Editing a minibinder against an Ammonifex thiophilus protein

The target is a nucleotidyltransferase family protein from Ammonifex thiophilus.

Target sequence: MYHDEIVERSWRTLLELRKRYDFVLIGGWAAWVYTQKEKSKDIDIVVDFPELAKMRRELFPSRNGRLKRYEVNVDGFDVDIYVPYFSTTLFLPPEFVIRNAVLRGGFRVPEVEVLFLLKYGAWKERKQSLKGEKDYRDLLSLAPLVDRERLMRLVREHGKAGAPEIARDISTLLKYPGHPPKGRRPRCPKL

Starting binder sequence: QSLEQKIELLESFLRMLQRELKIREREARNSGHGNEEEEEEIKDLKQEIKAVKKMIKKLRAAQ

Every structure and every effect on binding described here is predicted by a model rather than measured.

What happens with the binder edits Glu36Lys and Gln47Arg, at two helix 2 positions that have no steady contact with the target? The modelled interface improves, and this variant becomes the running best. Lys36 still makes no steady contact, while Arg47 lies against target Tyr85 and hydrogen bonds to its backbone. That contact may explain the gain, though neither edit is tested alone.

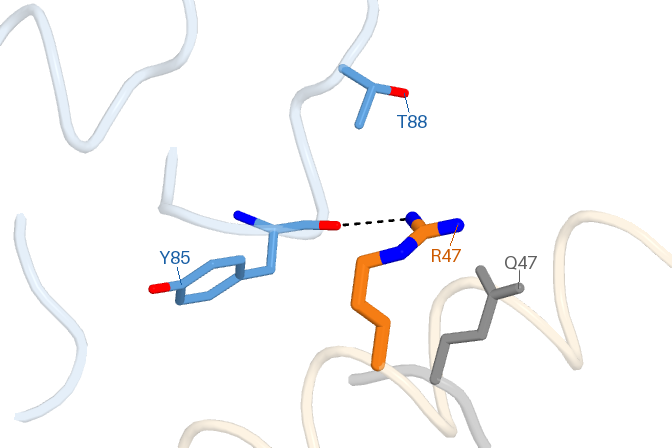
Gln47Arg beside target Tyr85 and Thr88, with the old side chain gray, the new one orange and target residues blue. Throughout, dashed lines are the polar contacts of just the one model drawn; only those that persist from model to model count as bonds in the text.

On binder helix 1, Lys6 grazes target Pro50, and Leu10 rests on target Phe49 and Pro50. How do Lys6Leu and Leu10Tyr fare together? The variant ranks far lower than the running best, and the model cannot place it with confidence. Disturbed packing around target Pro50 is a plausible cause, but this pair cannot show which edit matters.

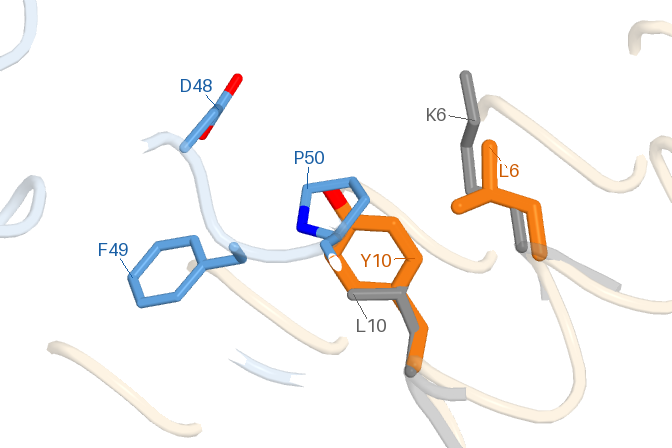
Leu10Tyr and Lys6Leu overlaid on the earlier pose, near target Asp48, Phe49 and Pro50.

Binder Glu48, on helix 2, touches target Phe49 and Phe86, forms a salt bridge with Arg63 and hydrogen bonds to Tyr70. What does Glu48His do? It brings a large predicted loss, with no reliable binding position. A rigid ring probably fits poorly where a flexible chain lies among the target's aromatic residues.

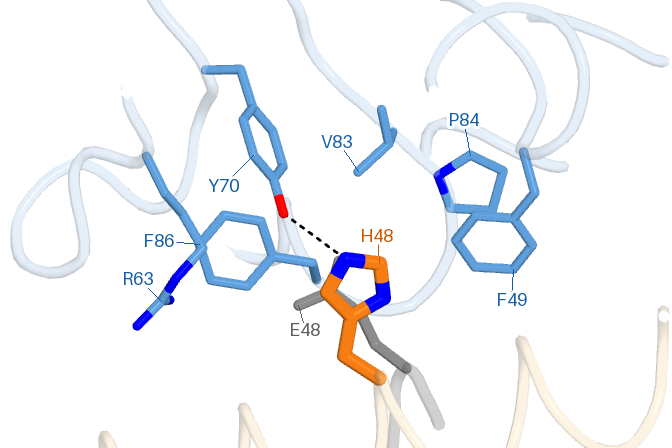
Glu48His with target Phe49, Arg63, Tyr70 and Phe86.

Does Ala62Gln matter, at a position near the end of binder helix 2 with no lasting target contact? The prediction is about the same, and the edit is not kept. Glutamine finds no steady partner either, presumably because it lies too far from the target.

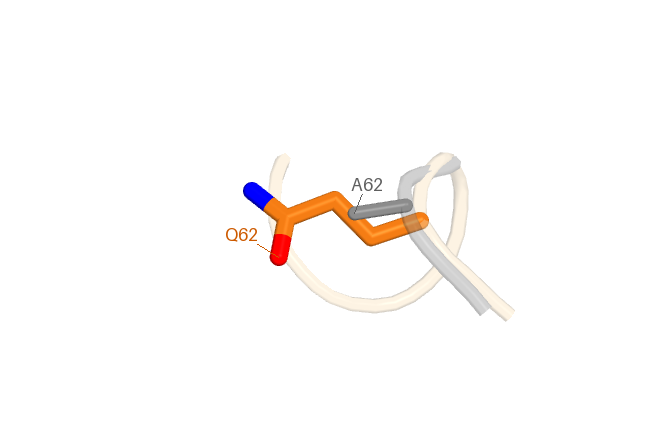
Ala62Gln, with no target residue close enough to draw.

Binder Glu8, on helix 1, brushes target Arg57, while binder Glu48 reaches the aromatic residues and target Arg63. What follows from Glu8Ala with Glu48Asp? By the model, this variant is far less likely to bind, and its placement is uncertain. Aspartate keeps the charge but is one carbon shorter, so reach may matter at position 48, although Glu8Ala could contribute.

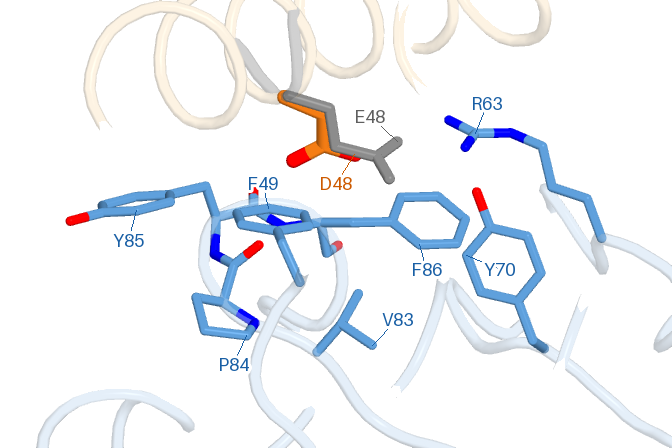
Glu48Asp overlaid on the earlier pose, among target Phe49, Arg63, Tyr70 and Phe86.

Glu41, on binder helix 2, forms a salt bridge with target Arg63. How does Glu41Arg compare with the running best? It comes out far behind in the prediction. The binder sits differently, and Arg41 has no steady target contact. Replacing an attraction with a repulsion between two arginines is the likely cause.

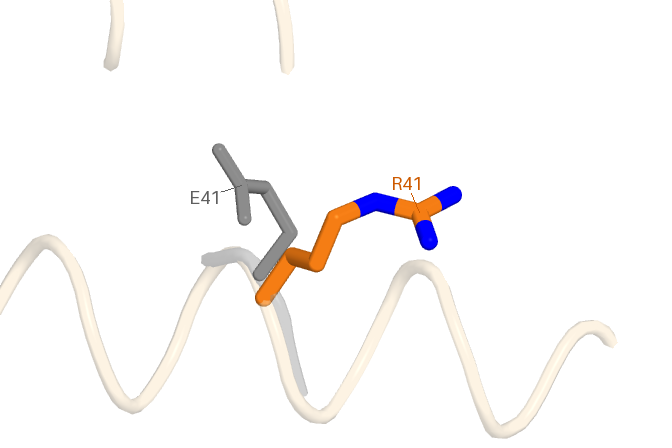
Glu41Arg, with the old binder overlaid on the variant's pose and no target residue close enough to draw.

What about Leu10Tyr alone, replacing the binder leucine that rests on target Phe49 and Pro50? The modelled interface deteriorates sharply, leaving no dependable pose. This edit is therefore enough for a large loss without Lys6Leu. Tyrosine's larger ring and polar hydroxyl probably suit this hydrophobic spot poorly.

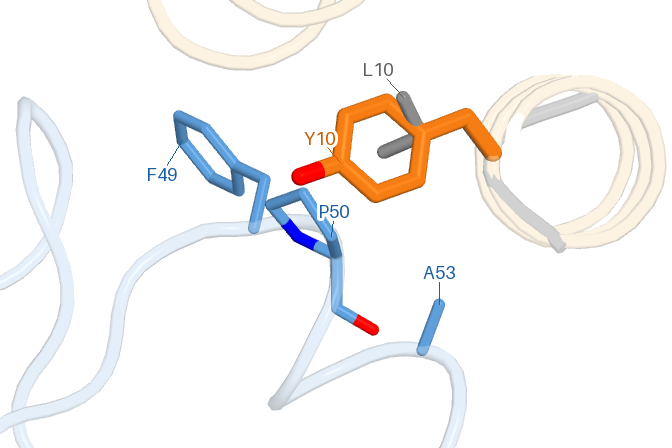
Leu10Tyr overlaid on the earlier pose, beside target Phe49, Pro50 and Ala53.

Phe13, on binder helix 1, contacts target Phe49, Leu52, Ala53 and Arg56. Where does Phe13Ile rank? It ranks higher and joins the running best. Ile13 touches only target Leu52 and Ala53. Among other shifts, binder Leu9 moves from target Arg57 to Pro50, and binder Glu48 meets target Tyr85 while losing its hydrogen bond to Tyr70. The smaller side chain may let the helices settle more snugly.

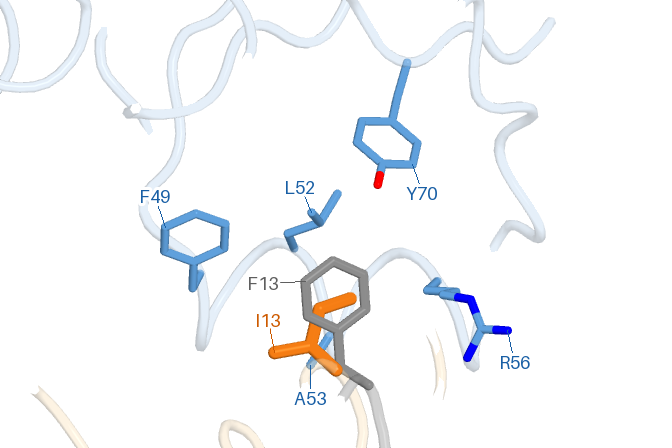
Phe13Ile with target Phe49, Leu52, Ala53 and Arg56.

On binder helix 2, Glu40 forms a salt bridge with target Lys68, and Arg47 holds target Tyr85. What is the effect of Glu40Met with Arg47His? The result is a large predicted loss. His47 preserves both the packing and the backbone hydrogen bond, whereas Met40 only skims target Lys68. The missing salt bridge is a reasonable suspect, though the edits are not separated.

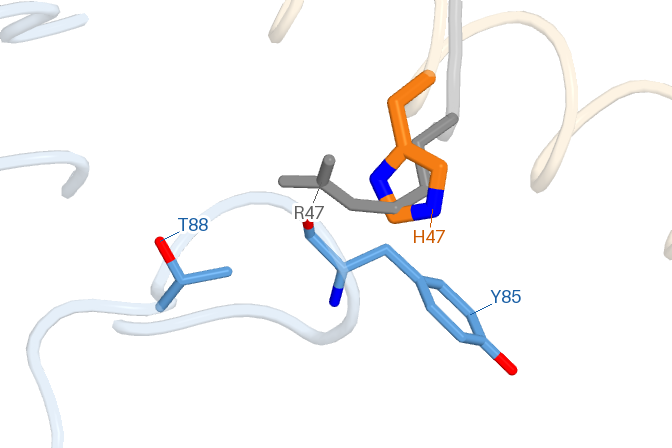
Arg47His beside target Tyr85 and Thr88.

On binder helix 1, Lys6 now leans on target Pro50, and Arg19 sits near the similarly charged target Arg56. How does the model treat Lys6Phe with Arg19Gln? It ranks the variant far lower and finds no convincing placement. Easing a charge repulsion would ordinarily help, so the bulky ring at position 6 may be responsible, but either edit could be.

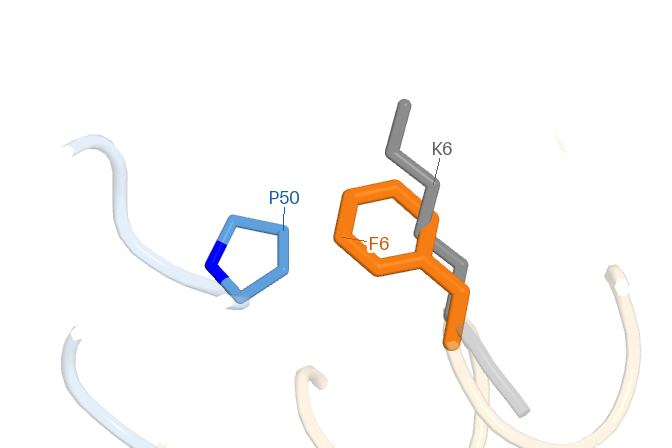
Lys6Phe overlaid on the earlier pose, next to target Pro50.

Binder Glu8 now forms a salt bridge with target Arg57, and binder Ala51, on helix 2, touches target Tyr85. What comes of Glu8Gln with Ala51Val? The modelled interface deteriorates, so the running best stands. Gln8 has no steady contact, and Val51 still meets target Tyr85 while binder Glu48 no longer does. The lost charge pair or crowding by the branched valine could account for this.

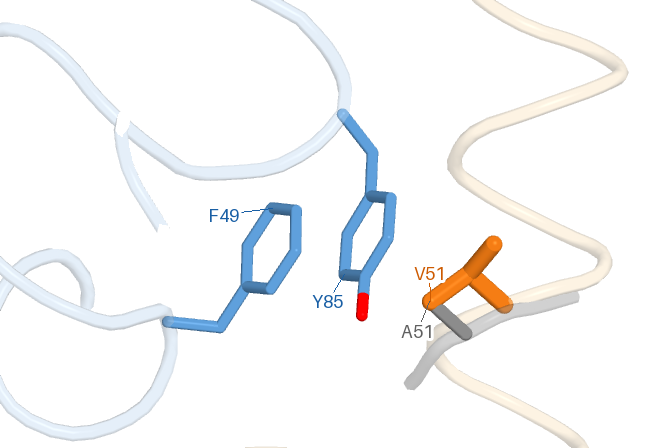
Ala51Val with target Phe49 and Tyr85.

Met55, on binder helix 2, lies against target Pro50. What does Met55Tyr change? The variant falls far behind in the prediction. Tyr55 keeps that contact and hydrogen bonds to target Asp48, but binder Glu40 loses its salt bridge to target Lys68, and binder Arg47 its hydrogen bond to target Tyr85. Accommodating the ring seems to cost contacts further along the helix.

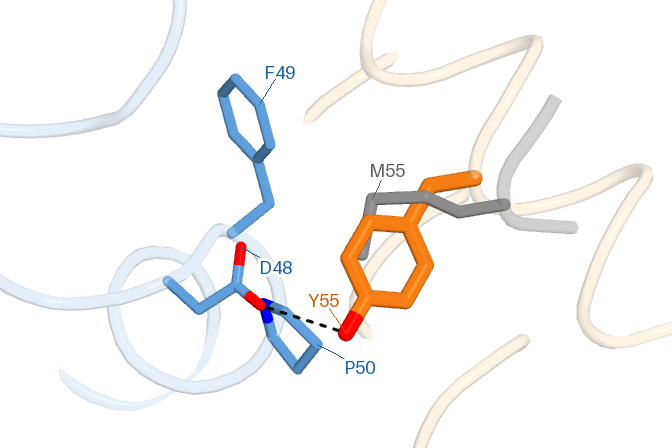
Met55Tyr with target Asp48, Phe49 and Pro50.

Binder Glu8 pairs with target Arg57, while binder Glu48 pairs with target Arg63 and touches Phe49, Tyr85 and Phe86. How do Glu8Asp and Glu48Ala perform together? Binding becomes far less likely, by the model, and no trustworthy pose emerges. Alanine probably leaves a gap among the aromatic rings, though shortening residue 8 may also count.

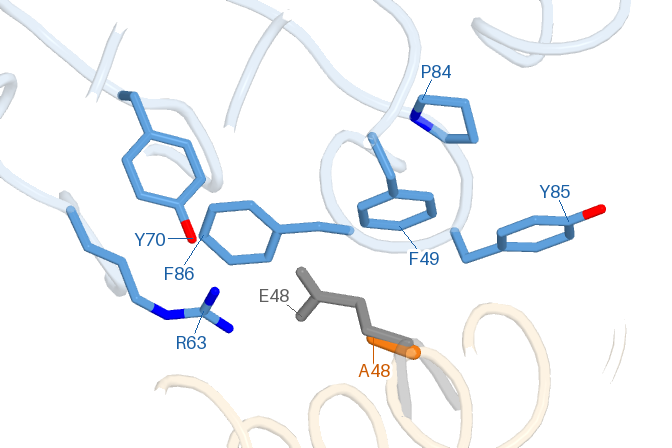
Glu48Ala overlaid on the earlier pose, among target Phe49, Arg63, Tyr85 and Phe86.

Met16, on binder helix 1, rests against target Arg56 and Tyr70. What does Met16Phe bring? It brings a predicted gain and is carried into the running best. Phe16 retains both contacts and also reaches target Arg63. A flat aromatic ring can lie well against arginine and tyrosine side chains, which likely explains the benefit.

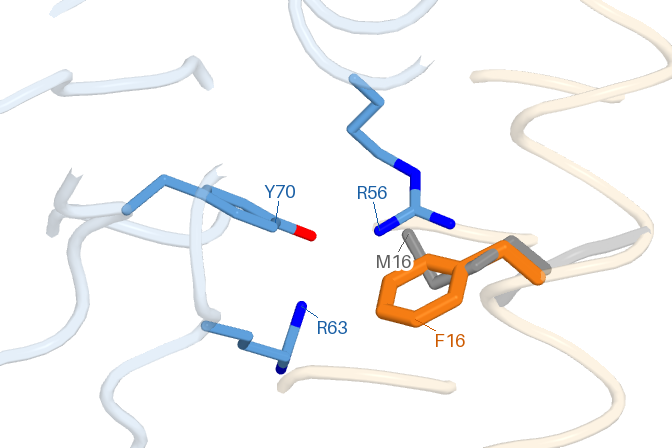
Met16Phe with target Arg56, Arg63 and Tyr70.

How does Ala51Met fare, where the binder's alanine touches target Tyr85? It comes out roughly level in the prediction, and alanine stays. Met51 touches the same tyrosine, suggesting that a longer, flexible side chain is tolerated here but adds little.

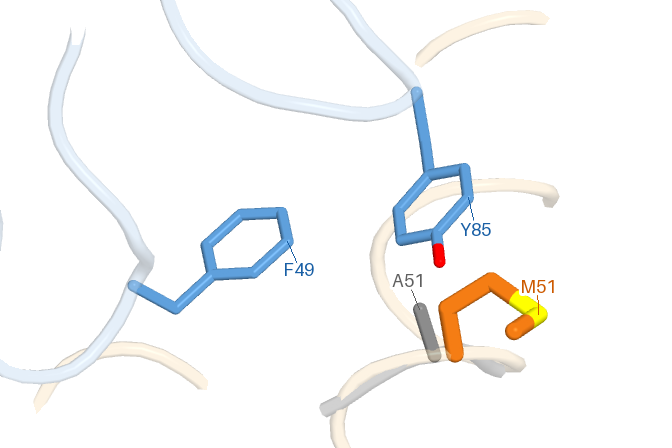
Ala51Met with target Phe49 and Tyr85.

Binder Glu48 still lies against target Phe49, Tyr85 and Phe86 and pairs with Arg63. What is the result of Glu48Met? The variant ranks about the same and is not adopted. Met48 contacts target Phe49 and Phe86 without the salt bridge, while binder Glu20 now pairs with target Arg63. Set beside histidine, aspartate and alanine, this suggests that length and flexibility matter more than charge here, although Glu20 may compensate and those variants lack Phe16.

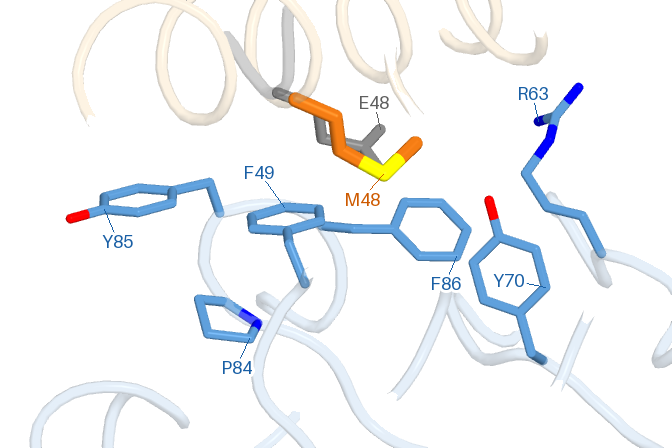
Glu48Met among target Phe49, Arg63, Tyr85 and Phe86.

In the running best, Glu20 on binder helix 1 has no steady target contact. Does Glu20Asp make a difference? The variant ranks lower and is dropped. Asp20 makes only glancing contact with target Arg63, which does not explain the loss.

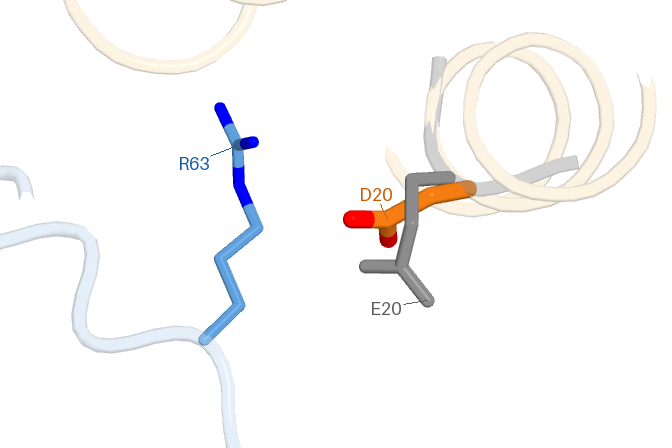
Glu20Asp near target Arg63.

The best design overall carries Phe13Ile, Met16Phe, Glu36Lys and Gln47Arg. It comes out far ahead of the starting binder in the prediction, with a confidently modelled interface.

Final binder sequence: QSLEQKIELLESILRFLQRELKIREREARNSGHGNKEEEEEIKDLKREIKAVKKMIKKLRAAQ

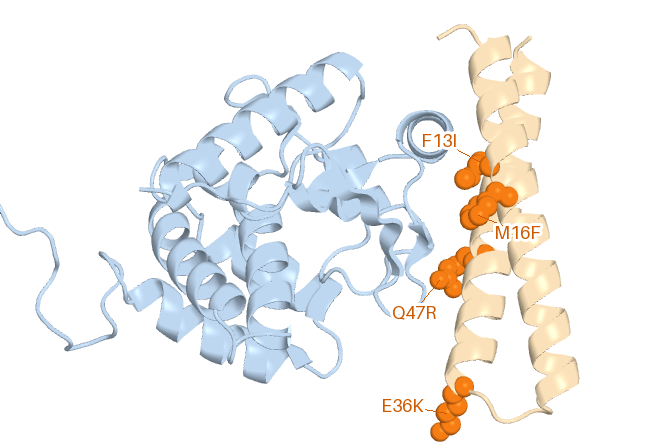
The final complex, with the target pale blue, the binder pale orange and side chains that differ from the start as orange spheres.

The predictions favor a hydrophobic binder face over target Phe49, Pro50, Leu52 and Ala53, supplied by Leu9, Leu10, Ile13, Val52 and Met55. Aliphatic side chains outrank the aromatic ones compared at binder positions 10, 13 and 55, whereas position 16 benefits from phenylalanine against target Arg56, Arg63 and Tyr70. Binder position 48 appears to need a long, flexible side chain, glutamate or methionine, against target Phe49 and Phe86, with binder Arg47 holding target Tyr85 nearby.

Around this core, the predictions favor acidic binder residues facing the target's positive charges: most clearly Glu41 opposite Arg63, and probably Glu40 and Asp44 opposite Lys68 and Glu8 opposite Arg57. They argue against arginine at binder position 41, tyrosine at 10 or 55, histidine at 48 and aspartate at 20. From paired edits only, they also caution against shortening residue 48 or replacing Lys6 with a large hydrophobic residue.